User: The target is a Streptomyces protein containing an alpha fucosidase A-like C-terminal domain.

Target sequence: MTEWLLQSQHDELHLLPALPSQLPDGSVRGLLARGGFEVDISWRGGALGEARLTARAGGPARLRTAKEVRVTSGDAPVPTTRPEPGVTAFTANAGATYLVRPA

Starting minibinder, 79 residues: SPHDEEDDEEDLLELLELLRLLFIILYKNMKRHNSSSRVTLELTVSPSIFEIARRIFERFDIPFKREGNSLIIIFRPPQ

What site does it occupy?

Model: Binder strand 1 pairs with the backbone of target D25, S27 and R29, while helix 1 meets target P20, L23, L32 and A33. All structures and outcomes here are computed, not measured. Each design is made from the best so far, the template, and compared with it. Residues are the binder's unless marked as the target's.

User: Does L41N+E42D leave predicted binding intact?

Model: No, it is predicted to impair binding severely. In strand 1, L41 grazes target S27, V28 and W43, and E42 pairs with the backbone of target S27. The variant cannot be placed reliably, so its contacts are unknown. Polar asparagine may suit that partly hydrophobic patch poorly.

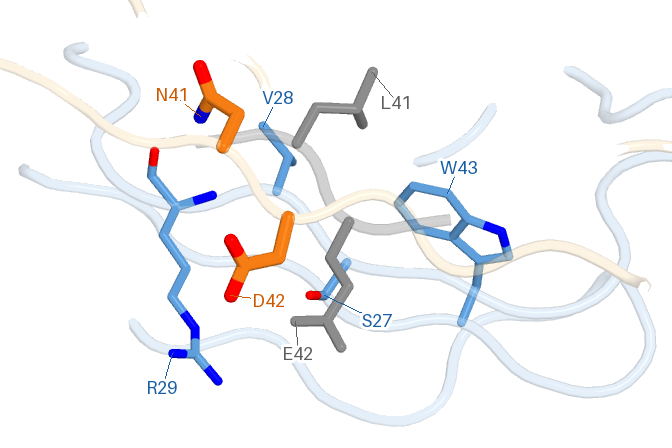
L41N+E42D laid onto the template's pose near target S27, V28, R29 and W43, with old side chains gray, new ones orange and target residues blue. In every panel, a dashed line is a polar contact in that particular model; the text counts only contacts that most of the models share.

User: Judge H3T+V39T: does predicted binding drop?

Model: Yes, it is expected to drop. Helix position 3 has no lasting target contact either way, and strand position 39 still brushes target V28 through L31. The contacts don't explain the loss, though threonine's hydroxyl may be unwelcome beside hydrophobic residues.

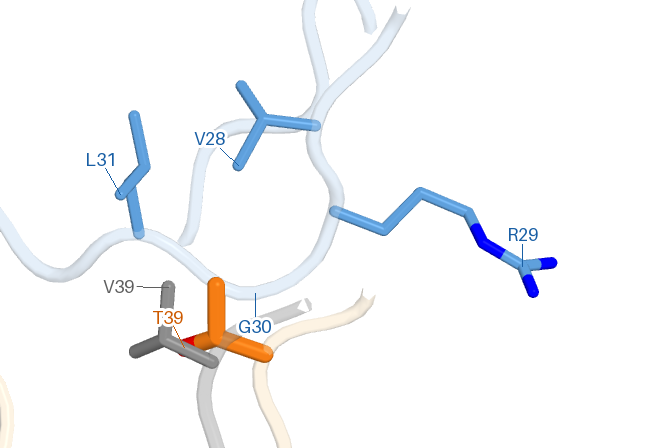
V39T beside target V28, R29, G30 and L31.

User: Is E42N+V45E predicted to bind more strongly or weakly than the template?

Model: More weakly, as modelled. The pose shifts: position 42 switches backbone partners from target S27 to D25, and R38 replaces T40 in pairing with target R29. Loop position 45, previously out of contact, puts a negative charge near target D25, and repulsion may encourage the slip.

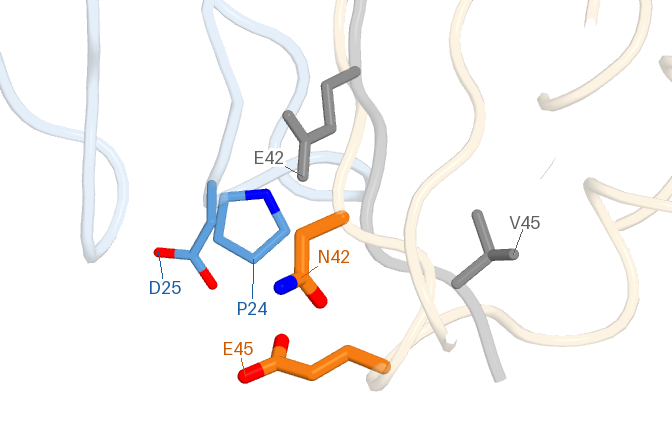
E42N+V45E near target P24 and D25, with the old binder laid onto the new pose.

User: Is I25E a predicted improvement?

Model: Yes, predicted binding improves, and this design becomes the template. In helix 1, I25 has no stable contact, whereas glutamate rests against target E3 and W4 and hydrogen-bonds to the backbone of target W4, L5 and L6. Its carboxylate probably satisfies exposed backbone NH groups.

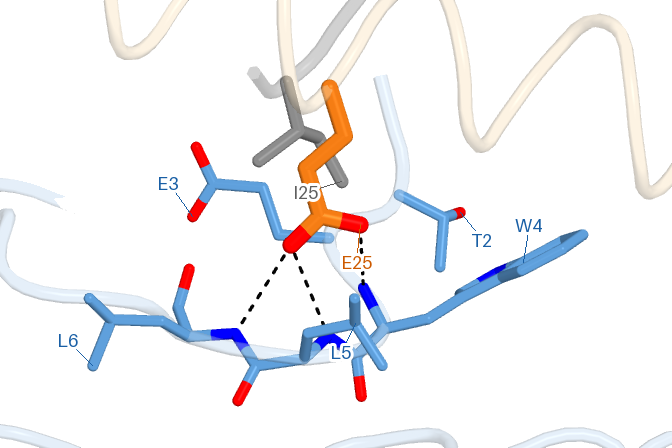
I25E beside target T2 through L6.

User: Briefly, what is the expected effect of K28R+T40I?

Model: It is expected to enhance binding, and both mutations carry forward. Helix position 28 still touches target M1, and strand position 40 keeps its backbone bond to target R29. V39 gains packing against target L31. Isoleucine may steady the strand, but neither mutation is tested alone.

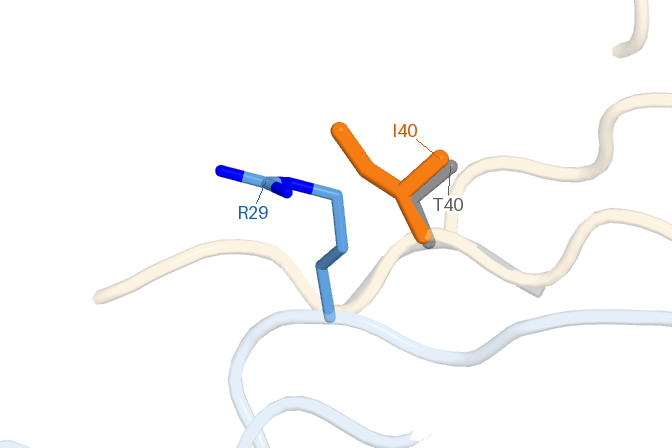
T40I beside target R29.

User: Does R32K+L41M+E42D leave modelled binding intact?

Model: No, modelled binding suffers. In the helix, R32 forms a salt bridge with target E3, which the shorter lysine loses. M41 settles against target V28 and D42 keeps the backbone pairing, but L22, E25 and N29 lose contacts with target L5, L6 and L31, respectively. A loosened helix may outweigh the new packing.

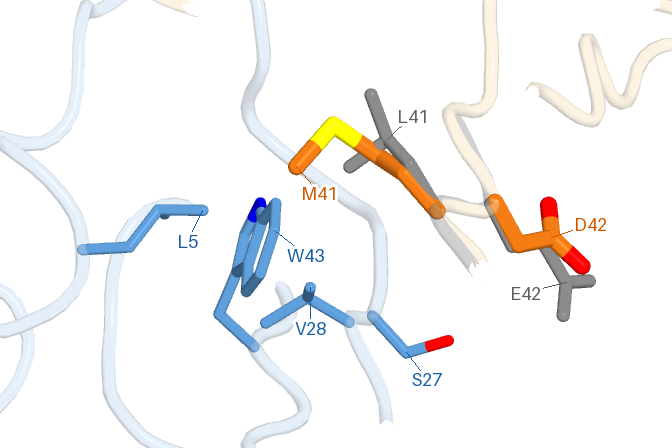
L41M+E42D near target L5, S27, V28 and W43.

User: Judge E25D: does computed binding fall?

Model: Yes, it is predicted to fall. Aspartate touches target T2 and E3 but loses glutamate's hydrogen bonds to target W4, L5 and L6. The charge is unchanged, so the side chain is probably just too short.

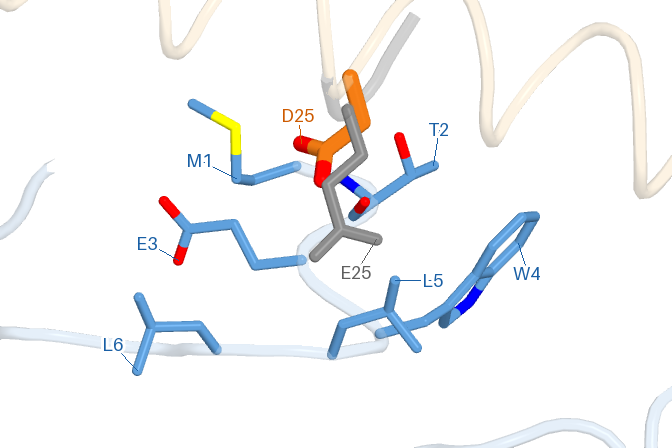
E25D beside target M1 through L6.

User: Is R38I+L41K a stronger or weaker predicted binder?

Model: Far weaker, by prediction. In the template, loop residue R38 skims target R29 and G30, and L41 lies by target V28 and W43. No dependable pose emerges for the variant. A charge beside those hydrophobic residues could be costly, although R38I may contribute.

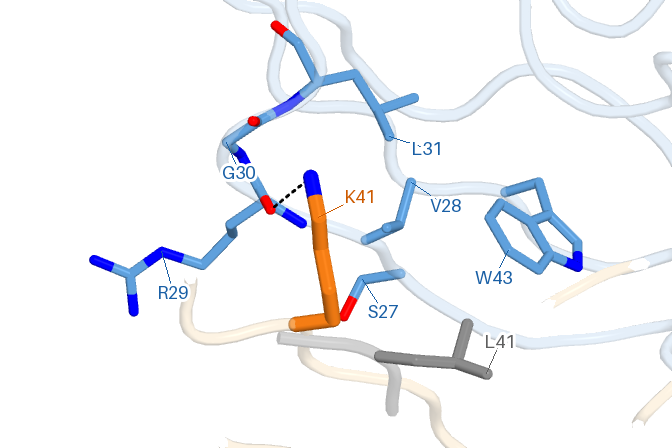
L41K near target S27 through L31 and W43.

User: Does L26M+L43M improve on the template in the predictions?

Model: No, it is a predicted step backward. Helix position 26 presses more closely on target L31, and strand position 43 still meets target L23. However, L18 loses target Q22, and E25 loses packing with target W4 and its bond to target L5. The longer methionines may nudge the helix out of place.

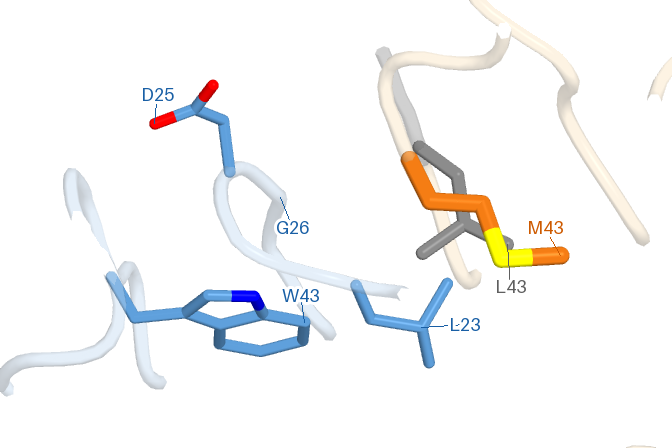
L43M near target L23, D25, G26 and W43.

User: In short, what should H33F+S37G+T44V do to binding?

Model: Essentially no effect is expected, so the template stays. In the helix, F33 keeps histidine's packing against target L32, A33 and R34 but cannot make its hydrogen bond to target L32. Loop position 37 remains out of contact. In the strand, V44 adds packing against target D25, and E42 gains a hydrogen bond to target S27. Gains and losses may cancel.

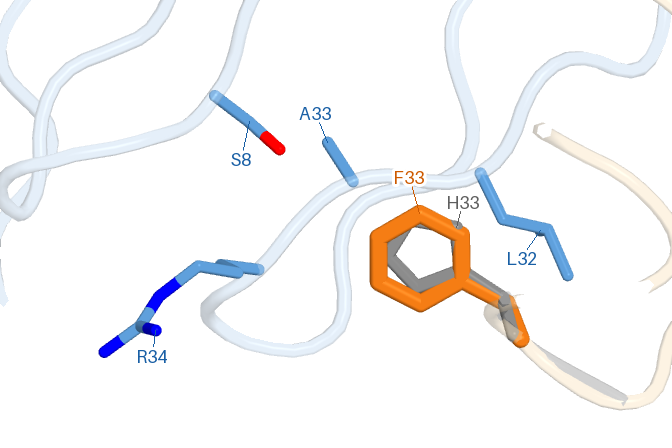
H33F near target S8, L32, A33 and R34.

User: Is L26I+T44V a modelled improvement?

Model: Yes, modelled binding improves, and both mutations join the template. L26 lightly touches target L5, V28 and L31, while I26 grazes only the last. V44 keeps its backbone bond to target D25 and adds packing there, V39 gains target G30, and E42 again adds a bond to target S27. The strand seems better seated, though neither mutation can take sole credit.

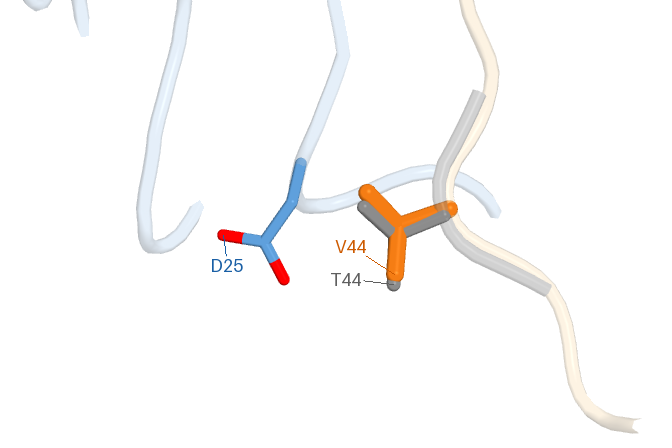
T44V beside target D25.

User: Does L21R+L22F+H33F preserve predicted binding?

Model: Yes, and it is predicted to improve it, giving a new template. All three lie in helix 1. R21 retains contact with target W4, and F33 again keeps its packing without the hydrogen bond. L22 touches target W4 and L5, whereas F22 also reaches target P20 and L23. The larger ring plausibly fills this hydrophobic patch better, but its effect is not isolated.

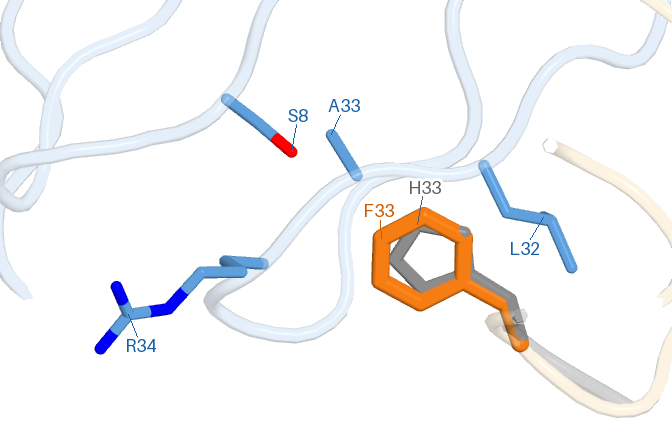
H33F beside target S8, L32, A33 and R34.

User: Judge I26W+F33T+I40K: does expected binding drop?

Model: Yes, expected binding drops sharply. W26 loses the light touch on target L31, and T33 gives up the ring's packing against target L32, A33 and R34. K40 keeps its backbone bond, but L18 and R21 shed contacts. Too much bulk at 26 and too little at 33 may unseat the helix.

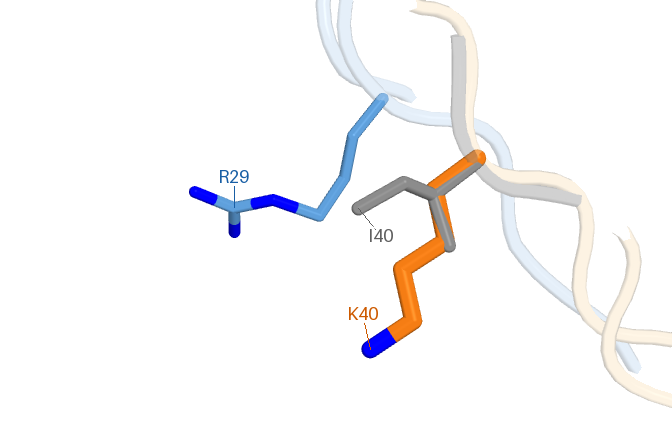
I40K beside target R29.

User: Is E25R stronger or weaker than the template, as modelled?

Model: It is modelled as weaker. Arginine lies against target M1 and E3 and bonds to the backbone of target T2, abandoning glutamate's bonds to target W4, L5 and L6. This fits a need for a hydrogen-bond acceptor, since arginine's side chain is a donor.

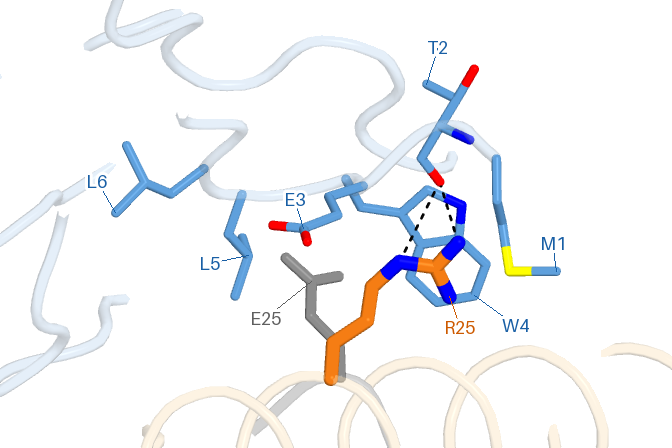
E25R beside target M1 through L6.

User: Is L19I+S35R a computed improvement?

Model: No, computed binding worsens. Helix position 19 makes no lasting contact either way. Loop residue S35 only grazes target L32, while R35 lies against target G30 and L32, bonds to the former's backbone and forms a salt bridge with target E38. However, it nears positively charged target R56, and V39 loses target L31. Those costs may exceed the gains.

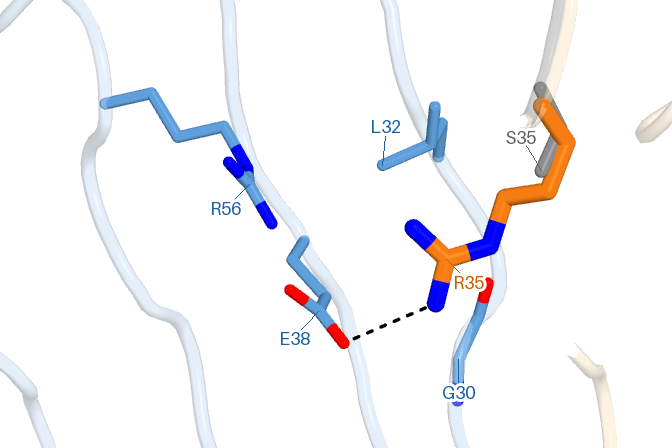
S35R near target G30, L32, E38 and R56.

User: Briefly, what effect is expected from E42Q+P78L?

Model: Binding is expected to stay about level, so neither is kept. Q42 makes the same bonds to target S27 as glutamate, suggesting the charge is dispensable. Loop position 78 has no stable contact before or after.

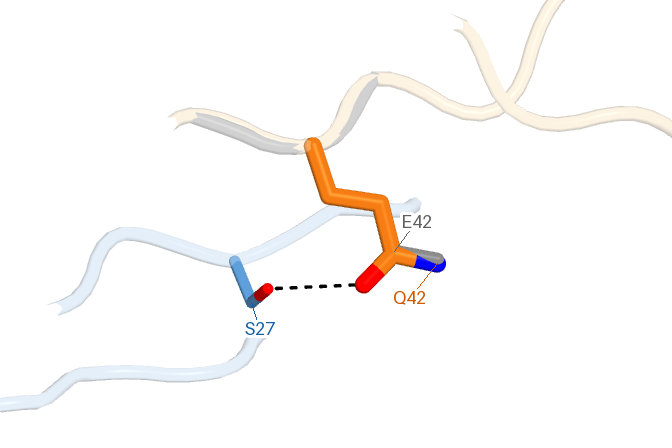
E42Q beside target S27.

User: Which design is best overall?

Model: The one carrying L21R+L22F+I25E+L26I+K28R+H33F+T40I+T44V, predicted to bind far better than the start.

Its sequence: SPHDEEDDEEDLLELLELLRRFFIEIYRNMKRFNSSSRVILELVVSPSIFEIARRIFERFDIPFKREGNSLIIIFRPPQ

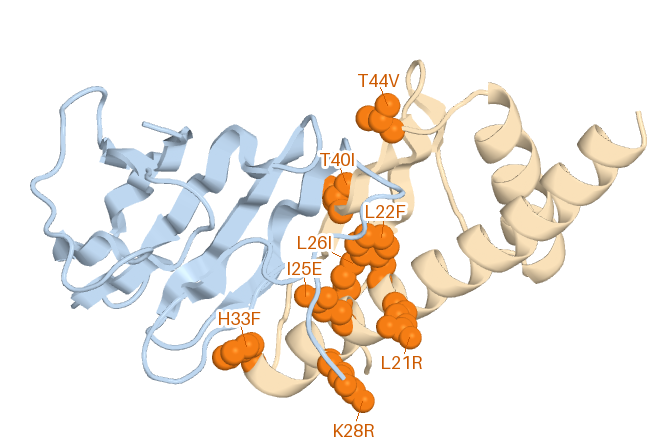
The final complex, with the target pale blue, the binder pale orange and side chains that differ from the start as orange spheres.

User: What does this target want from a binder?

Model: The predictions favor a helix and a strand working together. The clearest preference is glutamate at 25, long enough to accept hydrogen bonds from the backbone of target W4, L5 and L6. Isoleucine, aspartate and arginine all fare worse.

Other preferences are less certain because the mutations come in groups. On the helix, the predictions favor hydrophobic L18 and F22 against target W4, P20 and L23, N29 bonding to the backbone of target L32, a compact branched residue at 26 and a ring at 33. On the strand, they favor backbone pairing from 40, 42 and 44 to target R29, S27 and D25, with hydrophobic V39, I40, L41, L43 and V44, and glutamate or glutamine at 42.

They disfavor designs with polar or charged residues at 41, longer or bulkier side chains at 26, or like charges near target D25 and R56. Added contacts do not appear to pay when they cost the helix its existing hold.